Varying an antibody Fv against a phage terminal repeat-encoded protein

The target is a terminal repeat-encoded protein, or possibly one domain of it, from the tailed phages (Caudoviricetes). Its site combines helices rich in arginine, lysine and asparagine with strands bearing acidic and aromatic side chains.

Target sequence: MKNVKNLKNWLKRNDYDFEEYNTPDGCGSTLKGIIIHNIEFATENDELVALFPDGDYEHMTNRQAYNFIRKNI

Starting Fv: VH: QVQLVQSGAEVKKPGASVKVSCKASGYTFTDYFMEWVRQAPRQGLEWMGEIDVGEAETRLNQKFKDRVTMTRDTSTSTVYMELSSLRSEDTAVYYCARSDEQIIFEYWGQGTLVTVSS VL: DIVMTQTPLSLSVTPGQPASISCRSSQSLLFFVLPTDLYWYLHKPGQPPQLLIYEVSNRFSGVPDRFSGSGSGTDFTLKISRVEAEDVGVYYCMQDSYGPRTFGGGTKVEIK

Folding the sequences together gives this model.
């Protein structure tokens, strides 16, 4: 999704280390996500979803995610 | 010095389209978001949407989603907002404003008056 | 959409006296561990809006220290410790915690 692609580009511009995944969904698409500091970012309903190690999650705009990462990572 | 300079006033008829430009200078154009905010006569401010200038990706207020297009031209450091199917209630001053990931509407353009009248 | 309600709608203030503007949101603006995305802007006559306060209480560069912001959850306040003639205009709060960005209806500040 564009949101994960844009997050990846932002992370690269700002010199963050991260992992990414591309998992086939069995329907000709892929599930894409970013893992940074044990937090997983994926796309849901045209927003990012942040999944935390404790099982909590938050929907974020890309700007909110960038601000979160800058302040906490 | 950050500057945002917008195109001049427009007069349109209902059903037409308008395209407002916002030329940026004094900073790295592609590192920021550009916002569009409007103010109708005797009304408050209304956010229309934004473009991530680096990625050319938009996030639009659902109210305008079907009528607004935001684009940018990196060679001229200019953002464009096009509003189609104009109605009299679209008469407003339209502002561009720059944002980064933390601070929203940091710097504003001078505004562009768009008048829609039959 | 989150409705932002400002009170009062207008203020007439003697120069040098304090002013206080309230902004109330229709739901809590607390968002996870992030600072609350509550902003204040001033729209002076004949000028574009200008940023005063970001993240509830942080003054933007160049904003005089007579401006201060406070609040949490649903209730936020902008205070001007000593109103000056240059402070005349319409003040707006704005939130970016949830959904589309929404502004308060504005508070007009005048000198009497």
């Amino acid at each position: 999704m564009k949101n994960v692609k844009n997050l990846k580009n932002w992370l690269k511009r700002n010199d963050y280390d991260f992992e990414e995944y591309n998992t086939p969904d069995g329907c000709g698409s892929t599930l894409k996500g970013i893992i940074i500091h044990n937090i997983e970012f994926a796309t849901e309903n045209d927003e990012l979803v942040a999944l935390f190690p404790d099982g909590d999650y938050e929907h974020m705009t890309n700007r909110q995610a960038y601000n979160f990462i800058r302040k906490n990572i | 010095q950050v500057q945002l300079v917008q195109s001049g006033a427009e007069v349109k008829k209902p059903g037409a389209s308008v395209k407002v430009s916002c030329k940026a200078s004094g900073y790295t154009f592609t590192d920021y978001f550009m916002e569009w905010v409007r103010q109708a006569p005797r009304q408050g401010l209304e956010w229309m949407g934004e473009i991530d200038v680096g990625e050319a990706e938009t996030r639009l207020n659902q109210k305008f989603k079907d009528r607004v297009t935001m684009t940018r031209d990196t060679s001229t450091s200019t953002v464009y907002m096009e509003l189609s199917s104009l109605r009299s209630e679209d008469t407003a001053v339209y502002y561009c404003a720059r944002s980064d990931e933390q601070i929203i509407f940091e710097y504003w353009g001078q505004g562009t008056l768009v008048t829609v009248s039959s | 959409d989150i409705v932002m309600t400002q009170t009062p709608l207008s203020l007439s203030v003697t120069p040098g006296q304090p002013a206080s503007i309230s902004c109330r949101s229709s739901q809590s603006l607390l968002f996870f561990v992030l600072p609350t995305d509550l902003y204040w802007y001033l729209h002076k006559p004949g000028q574009p809006p200008q940023l005063l306060i970001y993240e509830v209480s942080n003054r933007f560069s160049g904003v005089p220290d007579r401006f201060s912001g406070s609040g949490s959850g649903t209730d936020f306040t902008l205070k001007i410790s000593r109103v000056e003639a240059e402070d005349v205009g319409v003040y707006y709060c704005m939130q970016d915690s949830y959904g589309p960005r929404t502004f308060g209806g504005g508070t007009k500040v005048e000198i009497k």

All structures and outcomes here are computed, and none has been confirmed by experiment. Numbering is sequential along each chain. Antibody residues are marked heavy or light, and unmarked residues belong to the target.

At the start, target R63 forms salt bridges with light D37 and light D96, touches heavy F33 and heavy I104, and lies near the like-charged light R101. Heavy CDR2 meets the target's N-terminal region, while light CDR1 covers a nonpolar patch around F68. Each trial builds on the reference, the best design so far, and is compared with it.

Trial 1 combines heavy F33Q, heavy E55Y and light R101Y, and comes out behind in the prediction. In the reference, heavy F33 rests against R63 and Y66, and heavy E55 hydrogen-bonds to N9 and pairs with R13. Losing that ring and that charge may outweigh any benefit of removing light R101's positive charge near R63. The variant cannot be placed reliably, so its contacts are unknown.

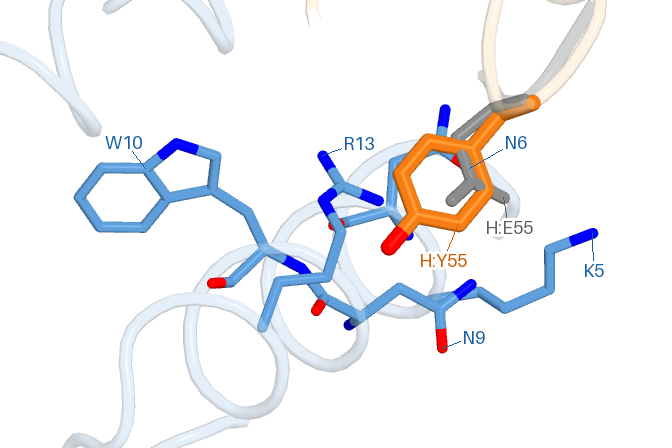
Heavy E55Y is overlaid on the reference pose near target N6, N9 and R13, with the old side chain gray, the new one orange and target residues blue. Dashes in these pictures mark polar contacts in a single prediction; the discussion ignores those that don't recur across predictions.

In trial 2, heavy E101G, light F31T and light L34T reduce predicted binding. All shrink side chains that touch the target: heavy E101 at Y66, N67 and R70, light F31 at M60 and Q64, and light L34 at F68. Lost packing is a plausible cause, though no dependable pose emerges to confirm it.

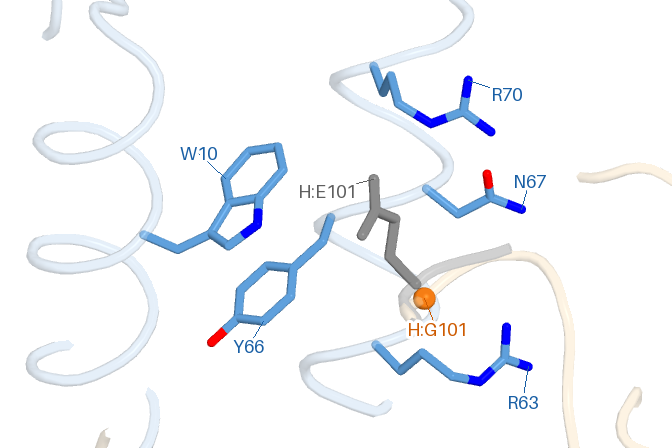
Heavy E101G is overlaid on the reference pose beside target Y66, N67 and R70.

Trial 3 makes heavy E101F, light F31W and light E55D, and predicted binding is reduced. The first change removes the acid paired with R70, the second enlarges the ring beside M60, and the third shortens the acid reaching K71. With the pose uncertain, crowding cannot be told apart from lost charge pairing.

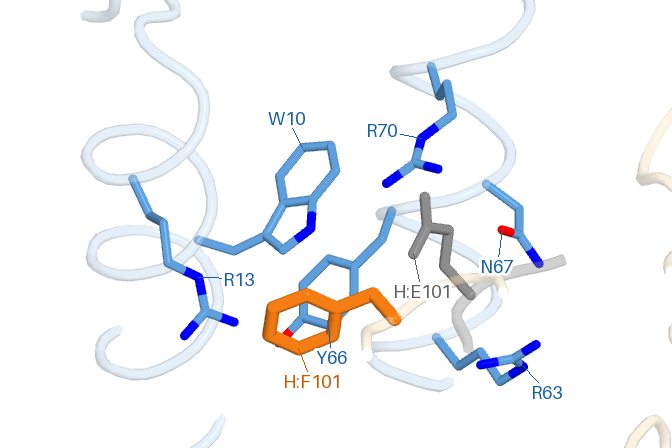
Heavy E101F is shown with target R63, Y66, N67 and R70.

With heavy R59Y, heavy D100R and heavy E101I, trial 4 falls behind in the prediction. Heavy R59 originally lies against T61, and heavy D100 only grazes R63. Heavy CDR3 trades acidic residues for a positive and a neutral one, which may suit this basic helix poorly, but the new contacts are unresolved.

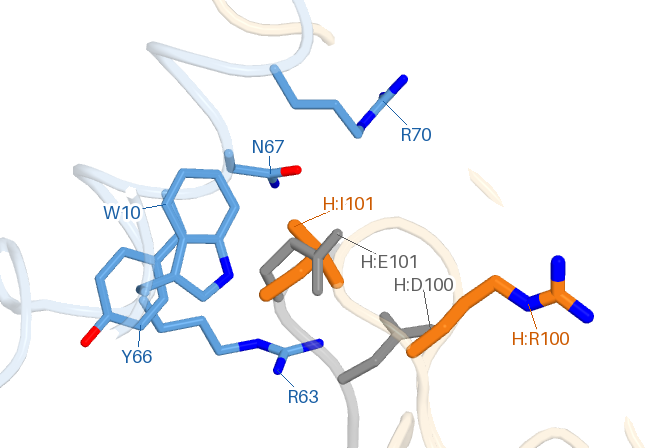
Heavy E101I and heavy D100R appear with target R63, Y66 and R70.

Trial 5 takes heavy E101I alone, and predicted binding is essentially unchanged, so the reference stays. Isoleucine gives up the R70 salt bridge but still lies along Y66, N67 and R70. The backbone keeps its hydrogen bond to R63 and adds one to N67, while some contacts elsewhere lapse, including heavy E57 with K2. The acid appears dispensable, and this change alone does not account for trial 4.

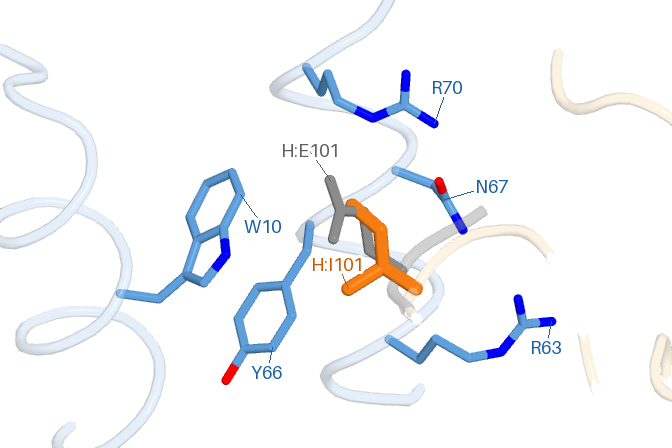
Heavy E101I is drawn among target R63, Y66, N67 and R70.

Heavy E55D, heavy E101Y and heavy I104Q make up trial 6, which comes out behind in the prediction. Aspartate has less reach toward N9 and R13, tyrosine adds bulk near R70, and glutamine replaces a nonpolar contact with R63. Any of these could contribute, and the modelled complex is too uncertain to decide.

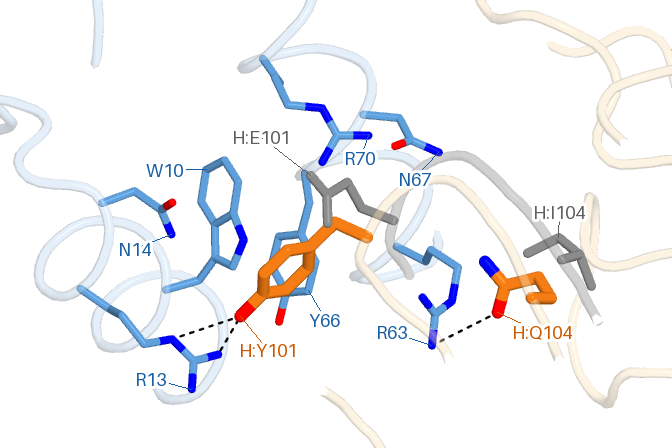
Heavy E101Y and heavy I104Q are shown near target R63, Y66 and R70.

Trial 7 introduces heavy E55T, light D37N and light Y39A, and predicted binding drops. The changes neutralize acids paired with R13 and R63 and remove a ring that brushes R63. Weaker charge complementarity is a reasonable inference, although the variant has no settled pose.

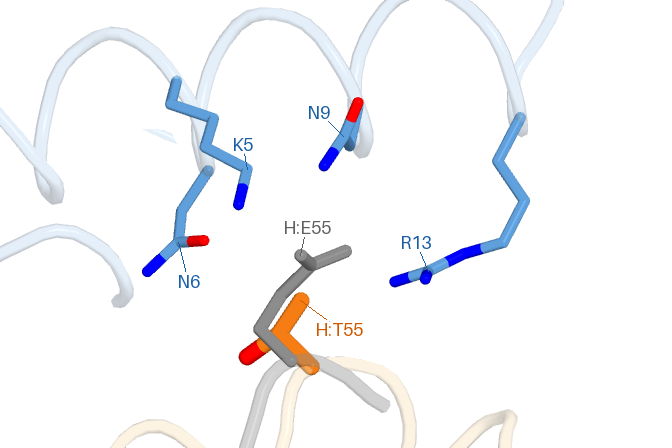
Heavy E55T appears with target K5, N6, N9 and R13.

In trial 8, heavy F33H, heavy D52S and light D96S leave the variant behind in the prediction. Heavy D52 has little contact with Y66 to lose. The likelier causes are a more polar ring at heavy 33 and the loss of light D96's charge beside R63, though neither is isolated and the pose is unreliable.

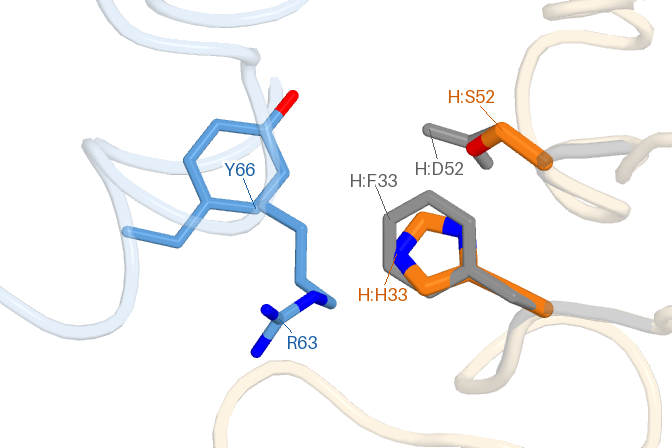
Heavy F33H and heavy D52S are overlaid on the reference pose beside target R63 and Y66.

Trial 9 tests heavy D100N, and predicted binding stays about level. Acid and amide alike only skim R63, so this charge seems to matter little. The change is not kept.

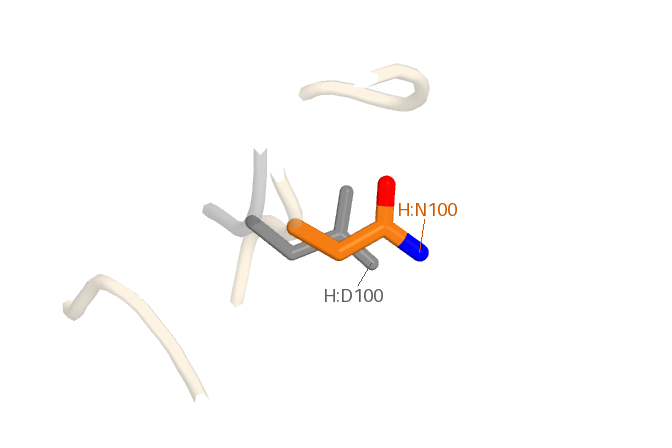
Heavy D100N is shown with no target residue close enough to draw.

Heavy F33G, in trial 10, reduces predicted binding. Glycine removes the whole side chain that rests on R63 and Y66, and the complex is no longer predicted with confidence. This single change shows that the position matters, probably through the ring's packing, though glycine may also loosen the loop.

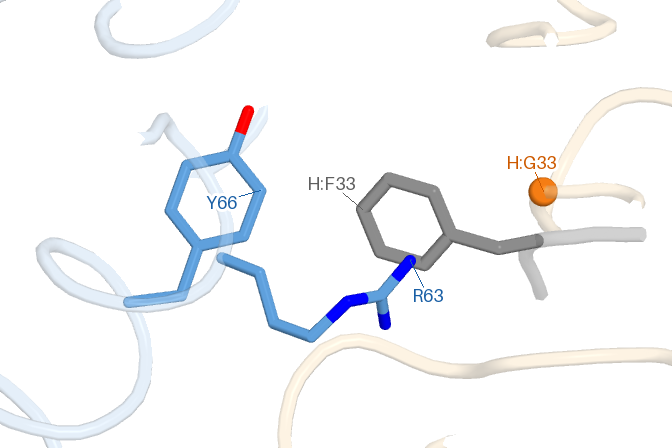
Heavy F33G is drawn with target R63 and Y66.

Trial 11 brings heavy E55L, heavy D100N and light R101I, and comes out far ahead in the prediction, becoming the reference. Heavy L55 touches N6 but gives up the bonds to N9 and R13, and R13 now bonds to the backbone of heavy T30. Heavy N100 remains peripheral. Light I101 makes no lasting target contact, but the positive charge at that position is gone. Relief of repulsion with R63 is therefore a likely explanation, though it is not isolated. Trial 1 removes the same charge with different accompanying changes, so removal does not guarantee a gain.

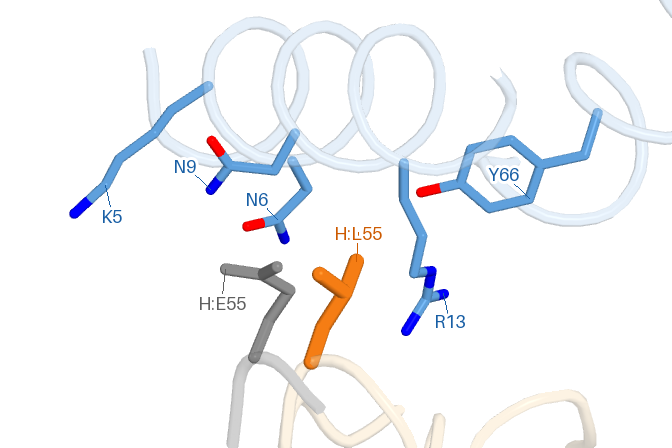
Heavy E55L is shown beside target N6, N9 and R13.

Trial 12 makes light D96I, and predicted binding is reduced. Isoleucine still touches R63, but the salt bridge disappears, along with a backbone hydrogen bond to Q64. Nonpolar contact apparently cannot replace these polar interactions.

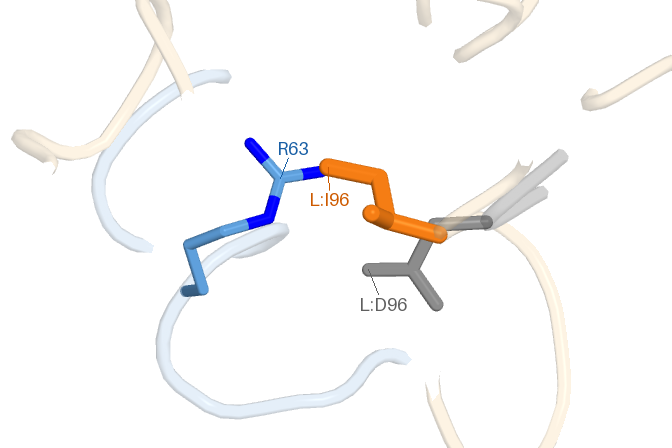
Light D96I is drawn next to target R63.

With heavy I104W, trial 13 lands far behind in the prediction. Isoleucine fits against R63 in the reference, whereas the tryptophan variant cannot be positioned with confidence. The large, rigid indole probably overfills the space around that arginine.

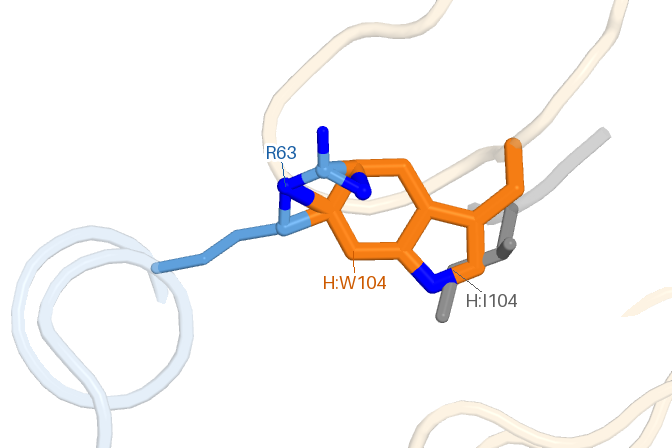
Heavy I104W appears with target R63.

In trial 14, light F31R improves predicted binding and joins the reference. Phenylalanine at this stage lies against E58 and Q64. Arginine keeps the E58 contact, adds a salt bridge to it and hydrogen-bonds to the backbone of H59, while light F32 regains contact with target F52. A long, positive side chain seems to suit this acidic strand better than a ring does.

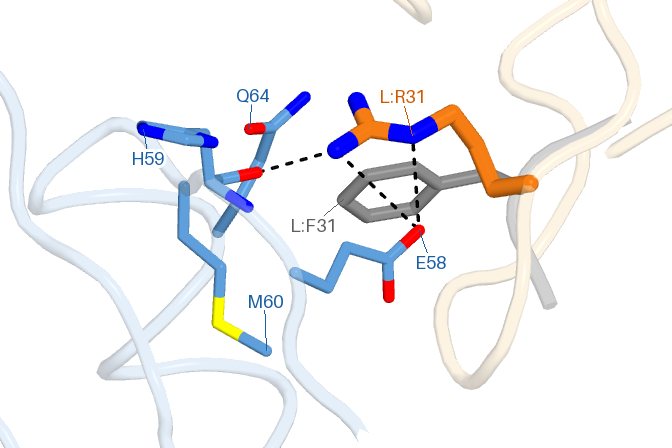
Light F31R is shown with target E58, H59, M60 and Q64.

Trial 15 combines heavy D52E, heavy L55E and heavy E57S, and predicted binding is improved, so all are kept. The longer heavy E52 reaches Y66, packing against it and forming a hydrogen bond. Heavy E55, the starting residue restored, pairs with K5 and R13 and bonds to N9. Heavy S57 trades the K2 salt bridge for a hydrogen bond to N6. The loop appears to match this polar surface better, but no single change can take the credit.

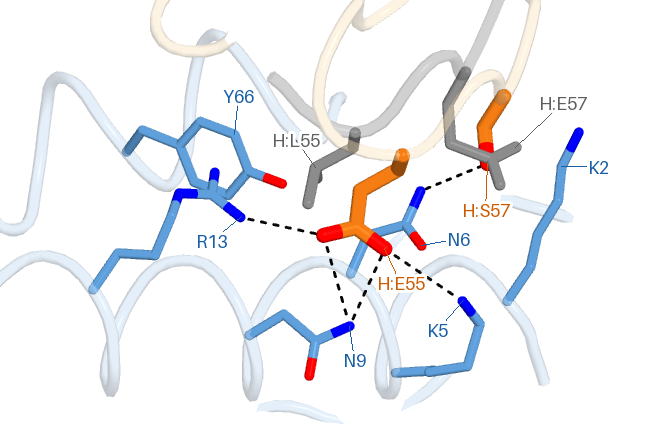
Heavy L55E and heavy E57S are drawn with target K2, K5, N6, N9 and R13.

The best design is that of trial 15, far ahead of the start in the prediction and with a confidently modelled interface. It carries heavy D52E, heavy E57S, heavy D100N, light F31R and light R101I.

Final Fv: VH: QVQLVQSGAEVKKPGASVKVSCKASGYTFTDYFMEWVRQAPRQGLEWMGEIEVGEASTRLNQKFKDRVTMTRDTSTSTVYMELSSLRSEDTAVYYCARSNEQIIFEYWGQGTLVTVSS VL: DIVMTQTPLSLSVTPGQPASISCRSSQSLLRFVLPTDLYWYLHKPGQPPQLLIYEVSNRFSGVPDRFSGSGSGTDFTLKISRVEAEDVGVYYCMQDSYGPITFGGGTKVEIK

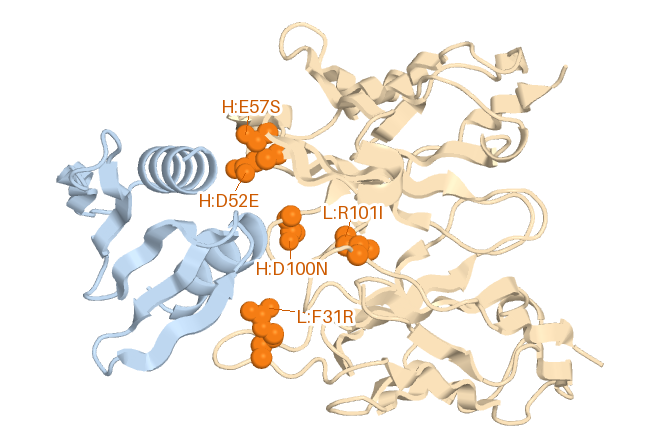
The whole final complex shows the target in pale blue, the antibody in pale orange and side chains that differ from the start as orange spheres.

The predictions favor a binder built around target R63, with acids at light 37 and light 96, phenylalanine at heavy 33, a modest aliphatic side chain at heavy 104 and probably an uncharged residue at light 101. Beside this core, they favor arginine at light 31 facing E58, followed by nonpolar residues covering F52, M60 and F68, with light E55 still paired to K71. Glutamates at heavy 52 and heavy 55 with serine at heavy 57 are supported as a set. Heavy 100 tolerates asparagine and heavy 101 tolerates isoleucine, so not every acid near the basic helix is needed. The changes to avoid are those that strip packing or a salt bridge from R63, crowd it with a bulky ring or, by inference, add positive charge beside it.